Engineer: The target is a DUF309 domain-containing protein from the Bacteroidota/Chlorobiota group: MSAYTRSRLITAVNKFNEQDYFECHEILEDIWFDVHDSTKDIYQGLLHYATALYHLTGKNNIKGTFMQLEKAADKLSVFTENFQGIDIPKVLRQIKSLHKRLTKGEAPKRLPRLKIT

The starting nanobody is: QVQLVESGGGLVQAGDSLRLSCAASGLTYPLSFMGWFRQAPGREREFVASIRWSGSTYYGTDSVKGRFAISRDNAKNTMYLQMNSLKPEDTAVYYCAADYIYISLKDLDYWGQGTQVTVSS

Here is the predicted structure of the unmutated complex.
């Protein structure tokens, strides 16, 4: 992964953690468009995750949130290791935890955060 | 509360066919994952086959592939395992497992109590 791509990924994670899901989505989409190997699915999965949180926080669109969380999990679940400082299995557990809370009709007390090292 | 109930197990002879069913109830959302695991006495539980809501299927080992066929009826929330050309080594308790969202085979929330399949030589 190039230094340019890593810089964009760090920026996307920061935007996610600032709850700027629109900008996070836009950055991840740009990376996704540039990438042509199997890692394309990781960026697509993270993009779906940001979109899910946009639906949850910006529109209170629970159906859209579920759909995007499932798409995120579908793309990410084939990866079992750390990707460029992001613990993909941990992100998957966050997605499942949020999905499970929402199936009970519960709002999250805290919005999830991404960690990149 | 999600409940998974297996049925269709029994005692059969080598070469016979058997069809297992797993009926899901108590759902608040579609199950993205449904699958079968099996455990023979003294052995670790092993993955047999799974099917996603989309219909995509996955099989555990080569010995299962080609002999077993997994399917699901989303309208009935029921999954099936067609087992053909059964061998004594297929003898096991077969468990249904499911989840609303799939992340790994090691993290499945819902399990049935199992149905015994015994294949005599």
């Amino acid at each position: 992964m190039s230094a340019y791509t890593r810089s964009r990924l760090i920026t996307a994670v920061n935007k996610f953690n600032e709850q700027d899901y629109f900008e996070c989505h836009e950055i991840l989409e740009d990376i996704w468009f540039d990438v042509h190997d199997s890692t394309k699915d990781i960026y697509q999965g993270l993009l779906h995750y940001a979109t899910a949180l946009y639906h949850l926080t910006g529109k209170n669109n629970i159906k859209g949130t579920f759909m995007q969380l499932e798409k995120a999990a579908d793309k990410l679940s084939v990866f079992t290791e750390n990707f460029q400082g992001i613990d993909i299995p941990k992100v998957l557990r966050q997605i499942k935890s949020l999905h499970k809370r929402l199936t009970k009709g519960e709002a999250p007390k805290r919005l999830p955060r991404l960690k990149i090292t | 509360q999600v409940q998974l109930v297996e049925s269709g197990g029994g005692l059969v002879q080598a070469g016979d066919s058997l069809r297992l069913s797993c009926a899901a109830s108590g759902l608040t959302y579609p199950l993205s994952f449904m699958g079968w695991f099996r455990q023979a006495p003294g052995r670790e539980r092993e993955f047999v086959a799974s099917i996603r809501w989309s219909g995509s299927t996955y099989y555990g080992t080569d010995s299962v592939k080609g002999r077993f066929a997994i399917s699901r009826d989303n309208a009935k929330n029921t999954m099936y395992l067609q087992m053909n050309s059964l061998k004594p080594e297929d003898t096991a308790v077969y468990y249904c497992a499911a989840d609303y969202i799939y992340i790994s085979l090691k993290d499945l929330d819902y399990w049935g109590q199992g149905t015994q399949v015994t294949v005599s030589s």

Analyst: All structures and outcomes here come from computation, not from experiment.

Engineer: Numbering sequentially along each chain, the first variant has Tyr29Gln and Ser32Val in the binder's CDR1. The starting design has no reliable pose, so the old contacts are unknown. How does it fare?

Analyst: It ranks better and becomes the template. Gln29 hydrogen-bonds to target Thr103, and Val32 grazes target Glu70. The hydrogen bond may help settle the loop, but neither change can be credited alone.

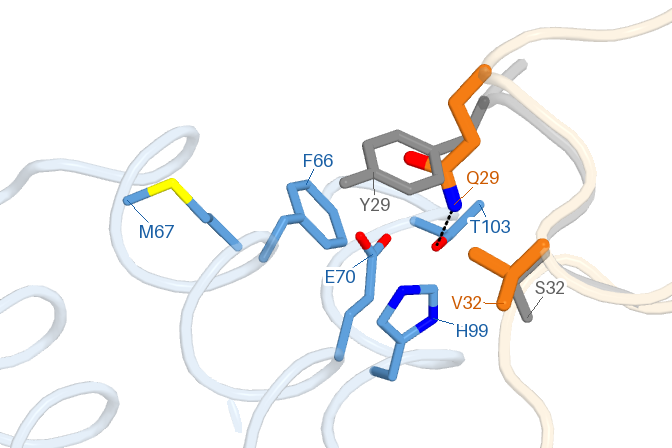
Tyr29Gln and Ser32Val, with old side chains in gray, new ones in orange, and target residues including Phe66, Glu70 and Thr103 in blue. Here and below, any dashes link polar atoms that lie close in one sampled model; a bond that most other predictions lack is treated as absent in the text.

Engineer: In CDR3, Asp99 forms a salt bridge with target Lys96. What does Asp99Trp do?

Analyst: Predicted affinity falls sharply, and no dependable pose remains. A bulky, neutral indole probably cannot replace the carboxylate's attraction to lysine.

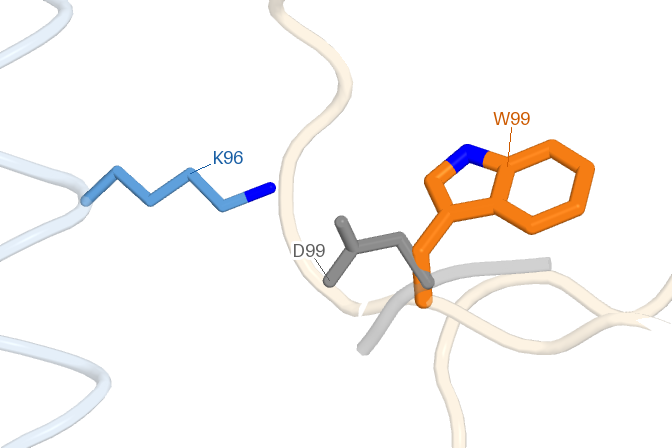
Asp99Trp beside target Lys96.

Engineer: What about Ile101Tyr with Ile103Tyr? Ile101 rests against target Glu70, Ala73, Lys96 and His99, and Ile103 against target Leu92, Arg93 and Lys96.

Analyst: The pair ranks far worse, and the binder's placement becomes uncertain. Aromatic rings may be too large for these spaces on the target's helices, though either change could be responsible.

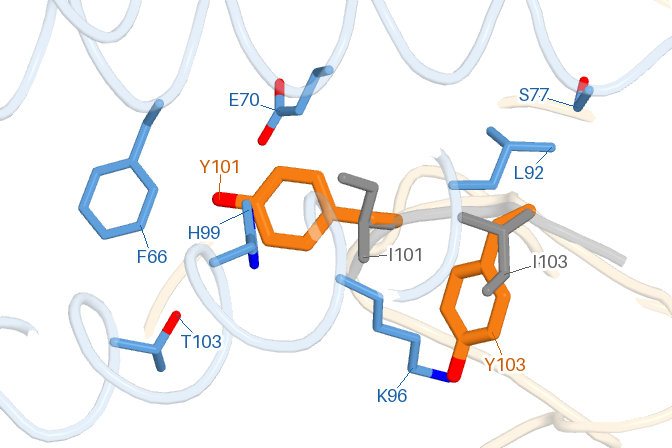
Ile101Tyr and Ile103Tyr laid onto the template's pose, with target Glu70, Leu92, Lys96 and His99.

Engineer: And Ile101Val alone, amid those same four target neighbors of Ile101?

Analyst: It is inferior by the score, with no clear pose. Valine keeps the branching but is one carbon smaller, which suggests the space needs to be filled closely.

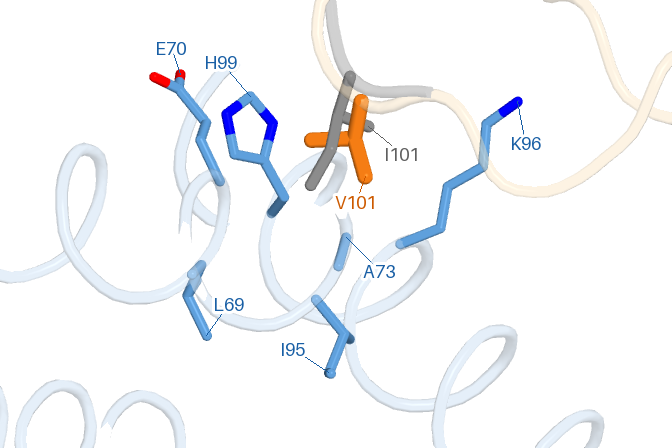
Ile101Val among target Glu70, Ala73, Lys96 and His99.

Engineer: Binder Asp107 holds target Lys96 through a salt bridge, a backbone hydrogen bond and packing. How does Asp107Glu compare?

Analyst: It is predicted to destabilize the complex greatly, and its contacts cannot be assigned. The charge is the same, so the extra methylene probably upsets the geometry.

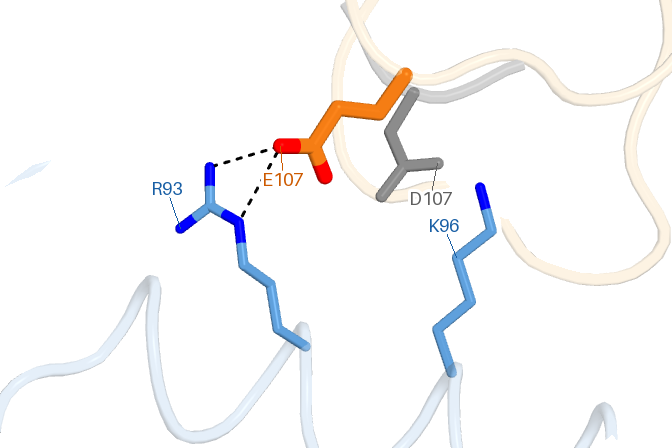
Asp107Glu with target Arg93 and Lys96.

Engineer: What happens with Ile101Gly, where isoleucine spans from target Glu70 and Ala73 to Lys96 and His99?

Analyst: That variant ranks far worse and finds no settled pose. Glycine removes the side chain, likely leaving a cavity and loosening the loop.

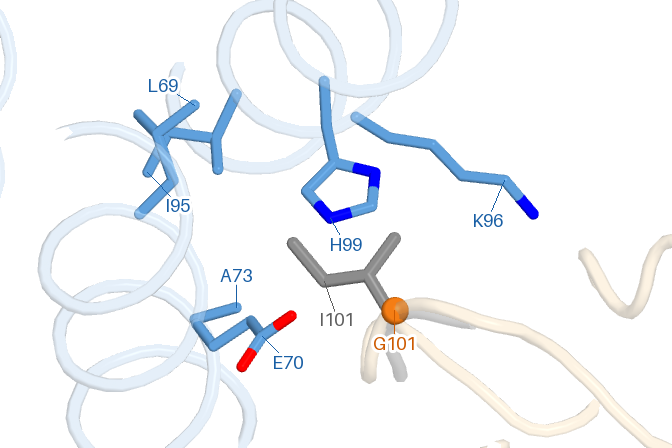
Ile101Gly laid onto the template's pose, with target Glu70, Ala73, Lys96 and His99.

Engineer: Ile101His alters that same packing and comes with Asp109Glu. Asp109 forms salt bridges with target Lys96 and Lys100. What is the result?

Analyst: Predicted affinity falls steeply, leaving the pose unresolved. A polar ring may suit the isoleucine's space poorly, and a longer acid may misalign with the lysines, but the effects cannot be separated.

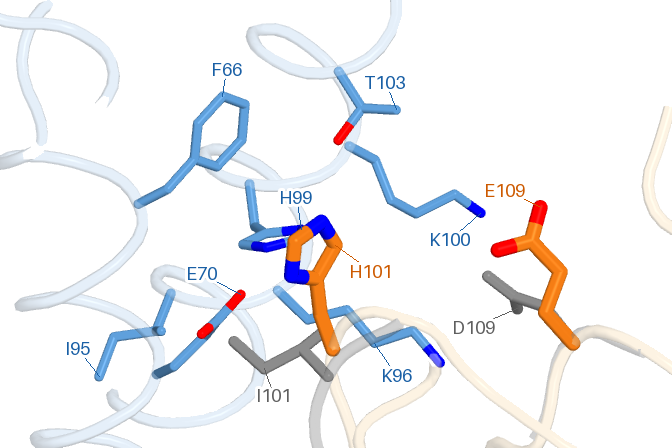
Ile101His and Asp109Glu laid onto the template's pose, with target Glu70, Lys96, His99 and Lys100.

Engineer: How about Ile101Leu in that space, together with Tyr102His, where the tyrosine leans on target Ser77?

Analyst: The combination is far inferior by the score, without a trustworthy pose. Leucine branches differently and histidine offers a smaller ring, so either could spoil the fit.

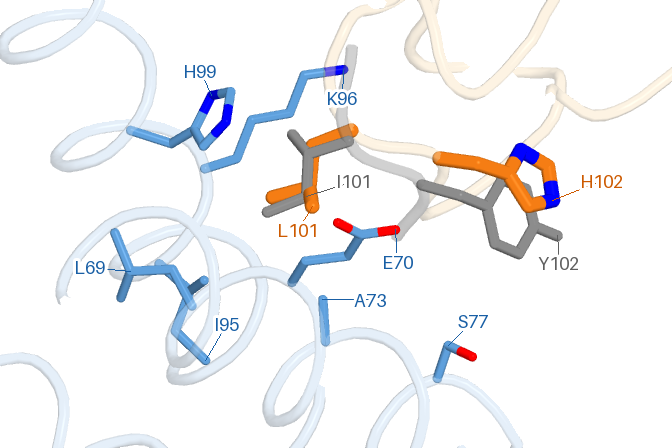
Ile101Leu and Tyr102His with target Ala73, Ser77, Lys96 and His99.

Engineer: Binder Tyr100 only brushes target Glu70 and His99. What does Tyr100Glu bring?

Analyst: It is predicted to boost binding and joins the template. Glu100 forms a salt bridge with target Lys100, and binder Asp99 now reaches that lysine too, while binder Gln29 settles against target Thr103. An acid seems to serve this lysine-bearing surface better than a little-used ring.

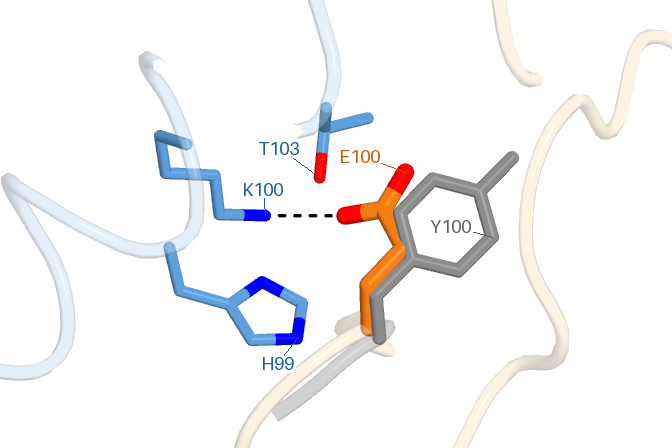
Tyr100Glu with target His99, Lys100 and Thr103.

Engineer: And Tyr102Leu, replacing the ring that lies against target Ser77?

Analyst: It ranks far worse, and the binder cannot be placed with confidence. Tyrosine's broad, flat shape or its hydroxyl may matter more here than hydrophobicity alone.

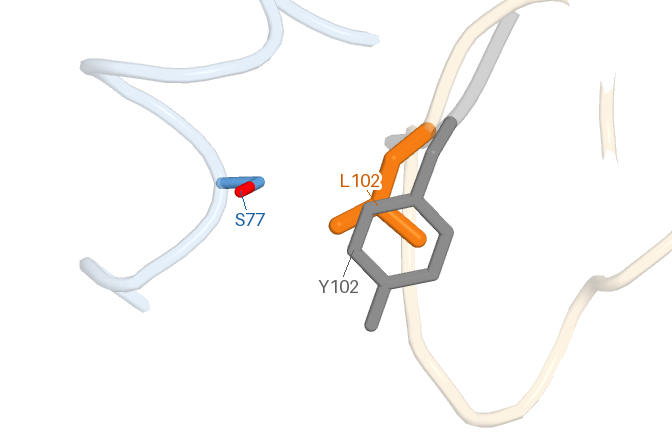
Tyr102Leu beside target Ser77.

Engineer: In CDR1, Thr28 makes marginal contact with target Thr103. What follows from Thr28Leu?

Analyst: Predicted affinity rises, and this variant becomes the template. Leu28 sits against target Thr103, and binder Ile101 gains contact with target Leu69. The longer nonpolar side chain probably closes a gap at the interface's edge.

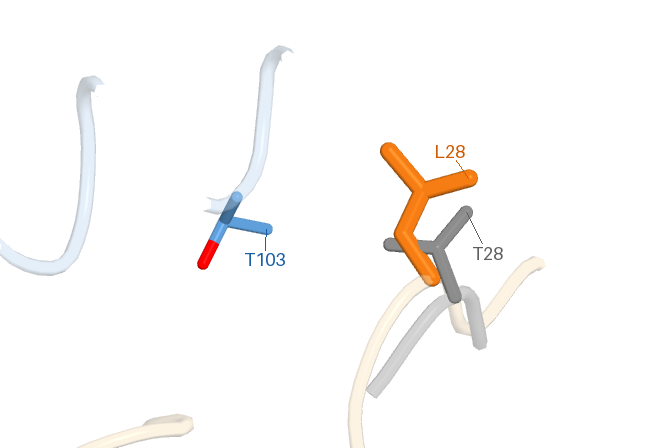
Thr28Leu beside target Thr103.

Engineer: Binder Lys106 has no lasting contact with the target. Does Lys106Arg matter?

Analyst: It ranks about the same, so the template keeps lysine. Arginine finds no consistent partner either, which likely explains the tolerance.

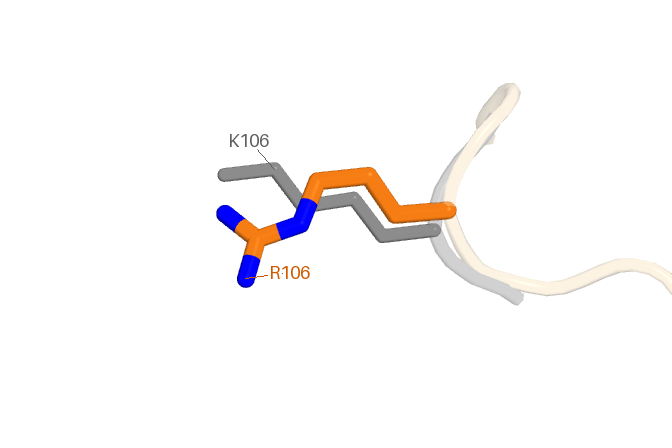
Lys106Arg, with no target residue near enough to draw.

Engineer: Binder Asp99 now pairs with both Lys96 and Lys100 of the target. What about Asp99Glu?

Analyst: It is predicted to diminish binding severely, and no convincing pose emerges. Charge alone seems insufficient, with aspartate's shorter reach probably positioning the carboxylate for both lysines.

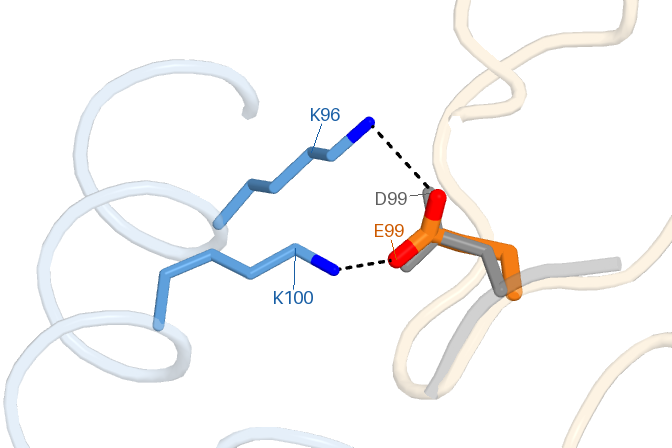
Asp99Glu with target Lys96 and Lys100.

Engineer: And Ser104Gly, at a serine lacking any stable target contact?

Analyst: Predicted affinity is essentially unchanged, and the template keeps serine. Gly104 just skims target Ser77, and the serine side chain appears to contribute little.

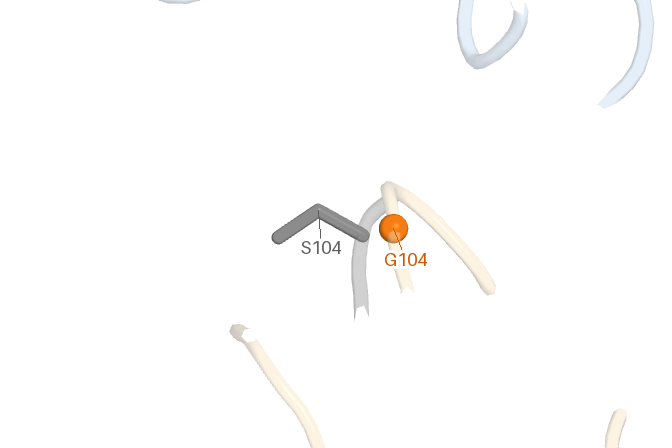
Ser104Gly, with no target residue within drawing range.

Engineer: What if Asp99Glu comes with Ile101Thr? Asp99 bridges the two target lysines, and Ile101 touches target Leu69, Glu70, Ala73, Lys96 and His99.

Analyst: This variant is far inferior by the score, and its pose is uncertain. Threonine's smaller, polar side chain may pack poorly, but Asp99Glu already causes a large drop by itself.

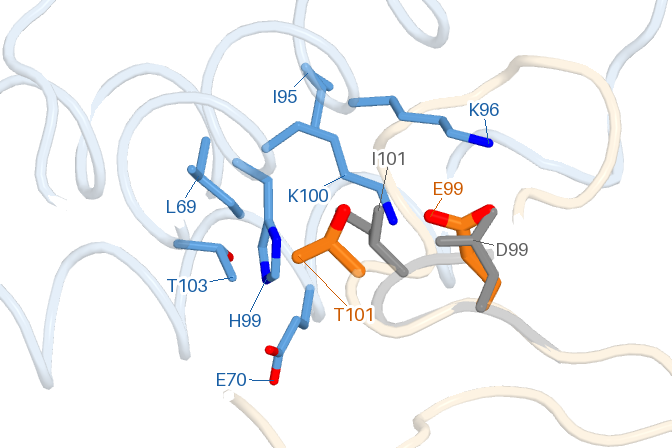
Asp99Glu and Ile101Thr laid onto the template's pose, with target Leu69, Glu70, Lys96, His99 and Lys100.

Engineer: How does Ile101Val do alongside Asp107Leu, altering that same packing and the aspartate's hold on target Lys96?

Analyst: Together they are predicted to destabilize the complex greatly, with no reliable contacts to describe. Valine is unfavorable alone, and leucine cannot form a salt bridge, which plausibly adds to the loss.

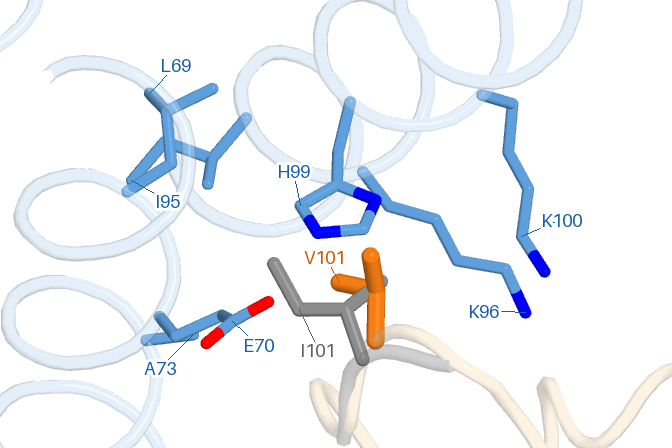
Ile101Val laid onto the template's pose, with target Leu69, Glu70, Ala73, Lys96 and His99.

Engineer: What about Asp109Tyr, where the aspartate pairs with target Lys96 and Lys100?

Analyst: It ranks far worse. Tyr109 lies against target Lys100, but both salt bridges disappear. Binder Val32, Ile101 and Tyr102 also lose their packing with target Glu70, Leu69 and Ser77, respectively, suggesting that this acid helps seat the wider interface.

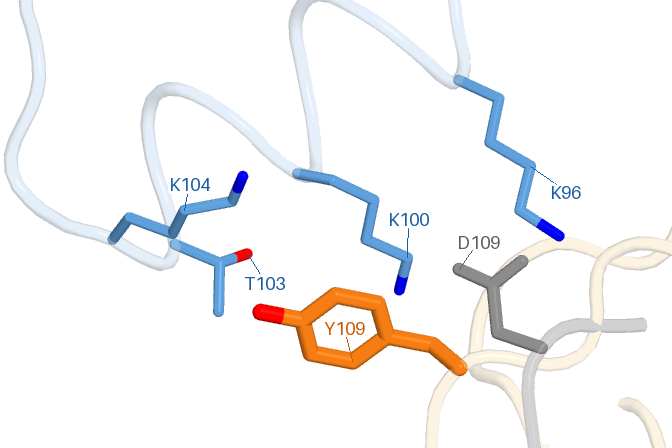
Asp109Tyr with target Lys96, Lys100, Thr103 and Lys104.

Engineer: Which design is best overall?

Analyst: The template carrying Thr28Leu, Tyr29Gln, Ser32Val and Tyr100Glu. It ranks far better than the start, and its predicted interface is moderately confident. Its sequence is: QVQLVESGGGLVQAGDSLRLSCAASGLLQPLVFMGWFRQAPGREREFVASIRWSGSTYYGTDSVKGRFAISRDNAKNTMYLQMNSLKPEDTAVYYCAADEIYISLKDLDYWGQGTQVTVSS

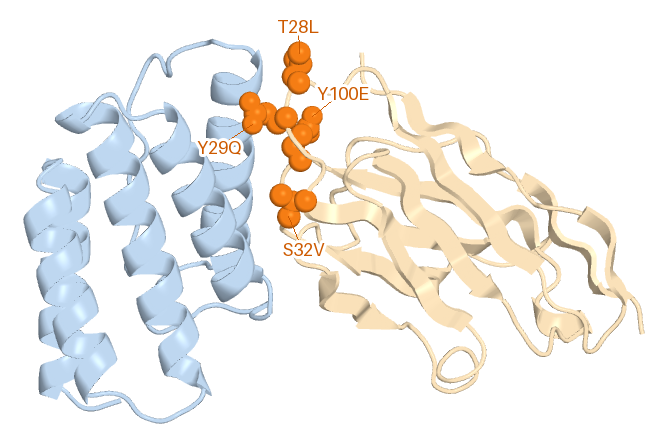
The final complex, with the target in pale blue, the binder in pale orange, and side chains that differ from the start as orange spheres.

Engineer: What does this target want from a binder?

Analyst: The predictions favor an acidic CDR3 around target Lys96 and Lys100, with short aspartates at binder positions 99, 107 and 109 and glutamate at 100. They also favor closely fitted packing: Ile101 between the target's helices, Tyr102 on target Ser77, and probably Ile103 by target Leu92, though that position is never changed alone. In CDR1, they favor nonpolar Leu28 on target Thr103 and, as a pair, Gln29 against target Phe66 and Thr103 and Val32 against target Glu70.

They argue against lengthening or neutralizing the aspartates, shrinking Ile101 or replacing Tyr102, since even conservative changes in this core can be costly. Binder positions 104 and 106 tolerate the changes tried, while the single-change gains come from turning glancing contacts into firm packing or a salt bridge.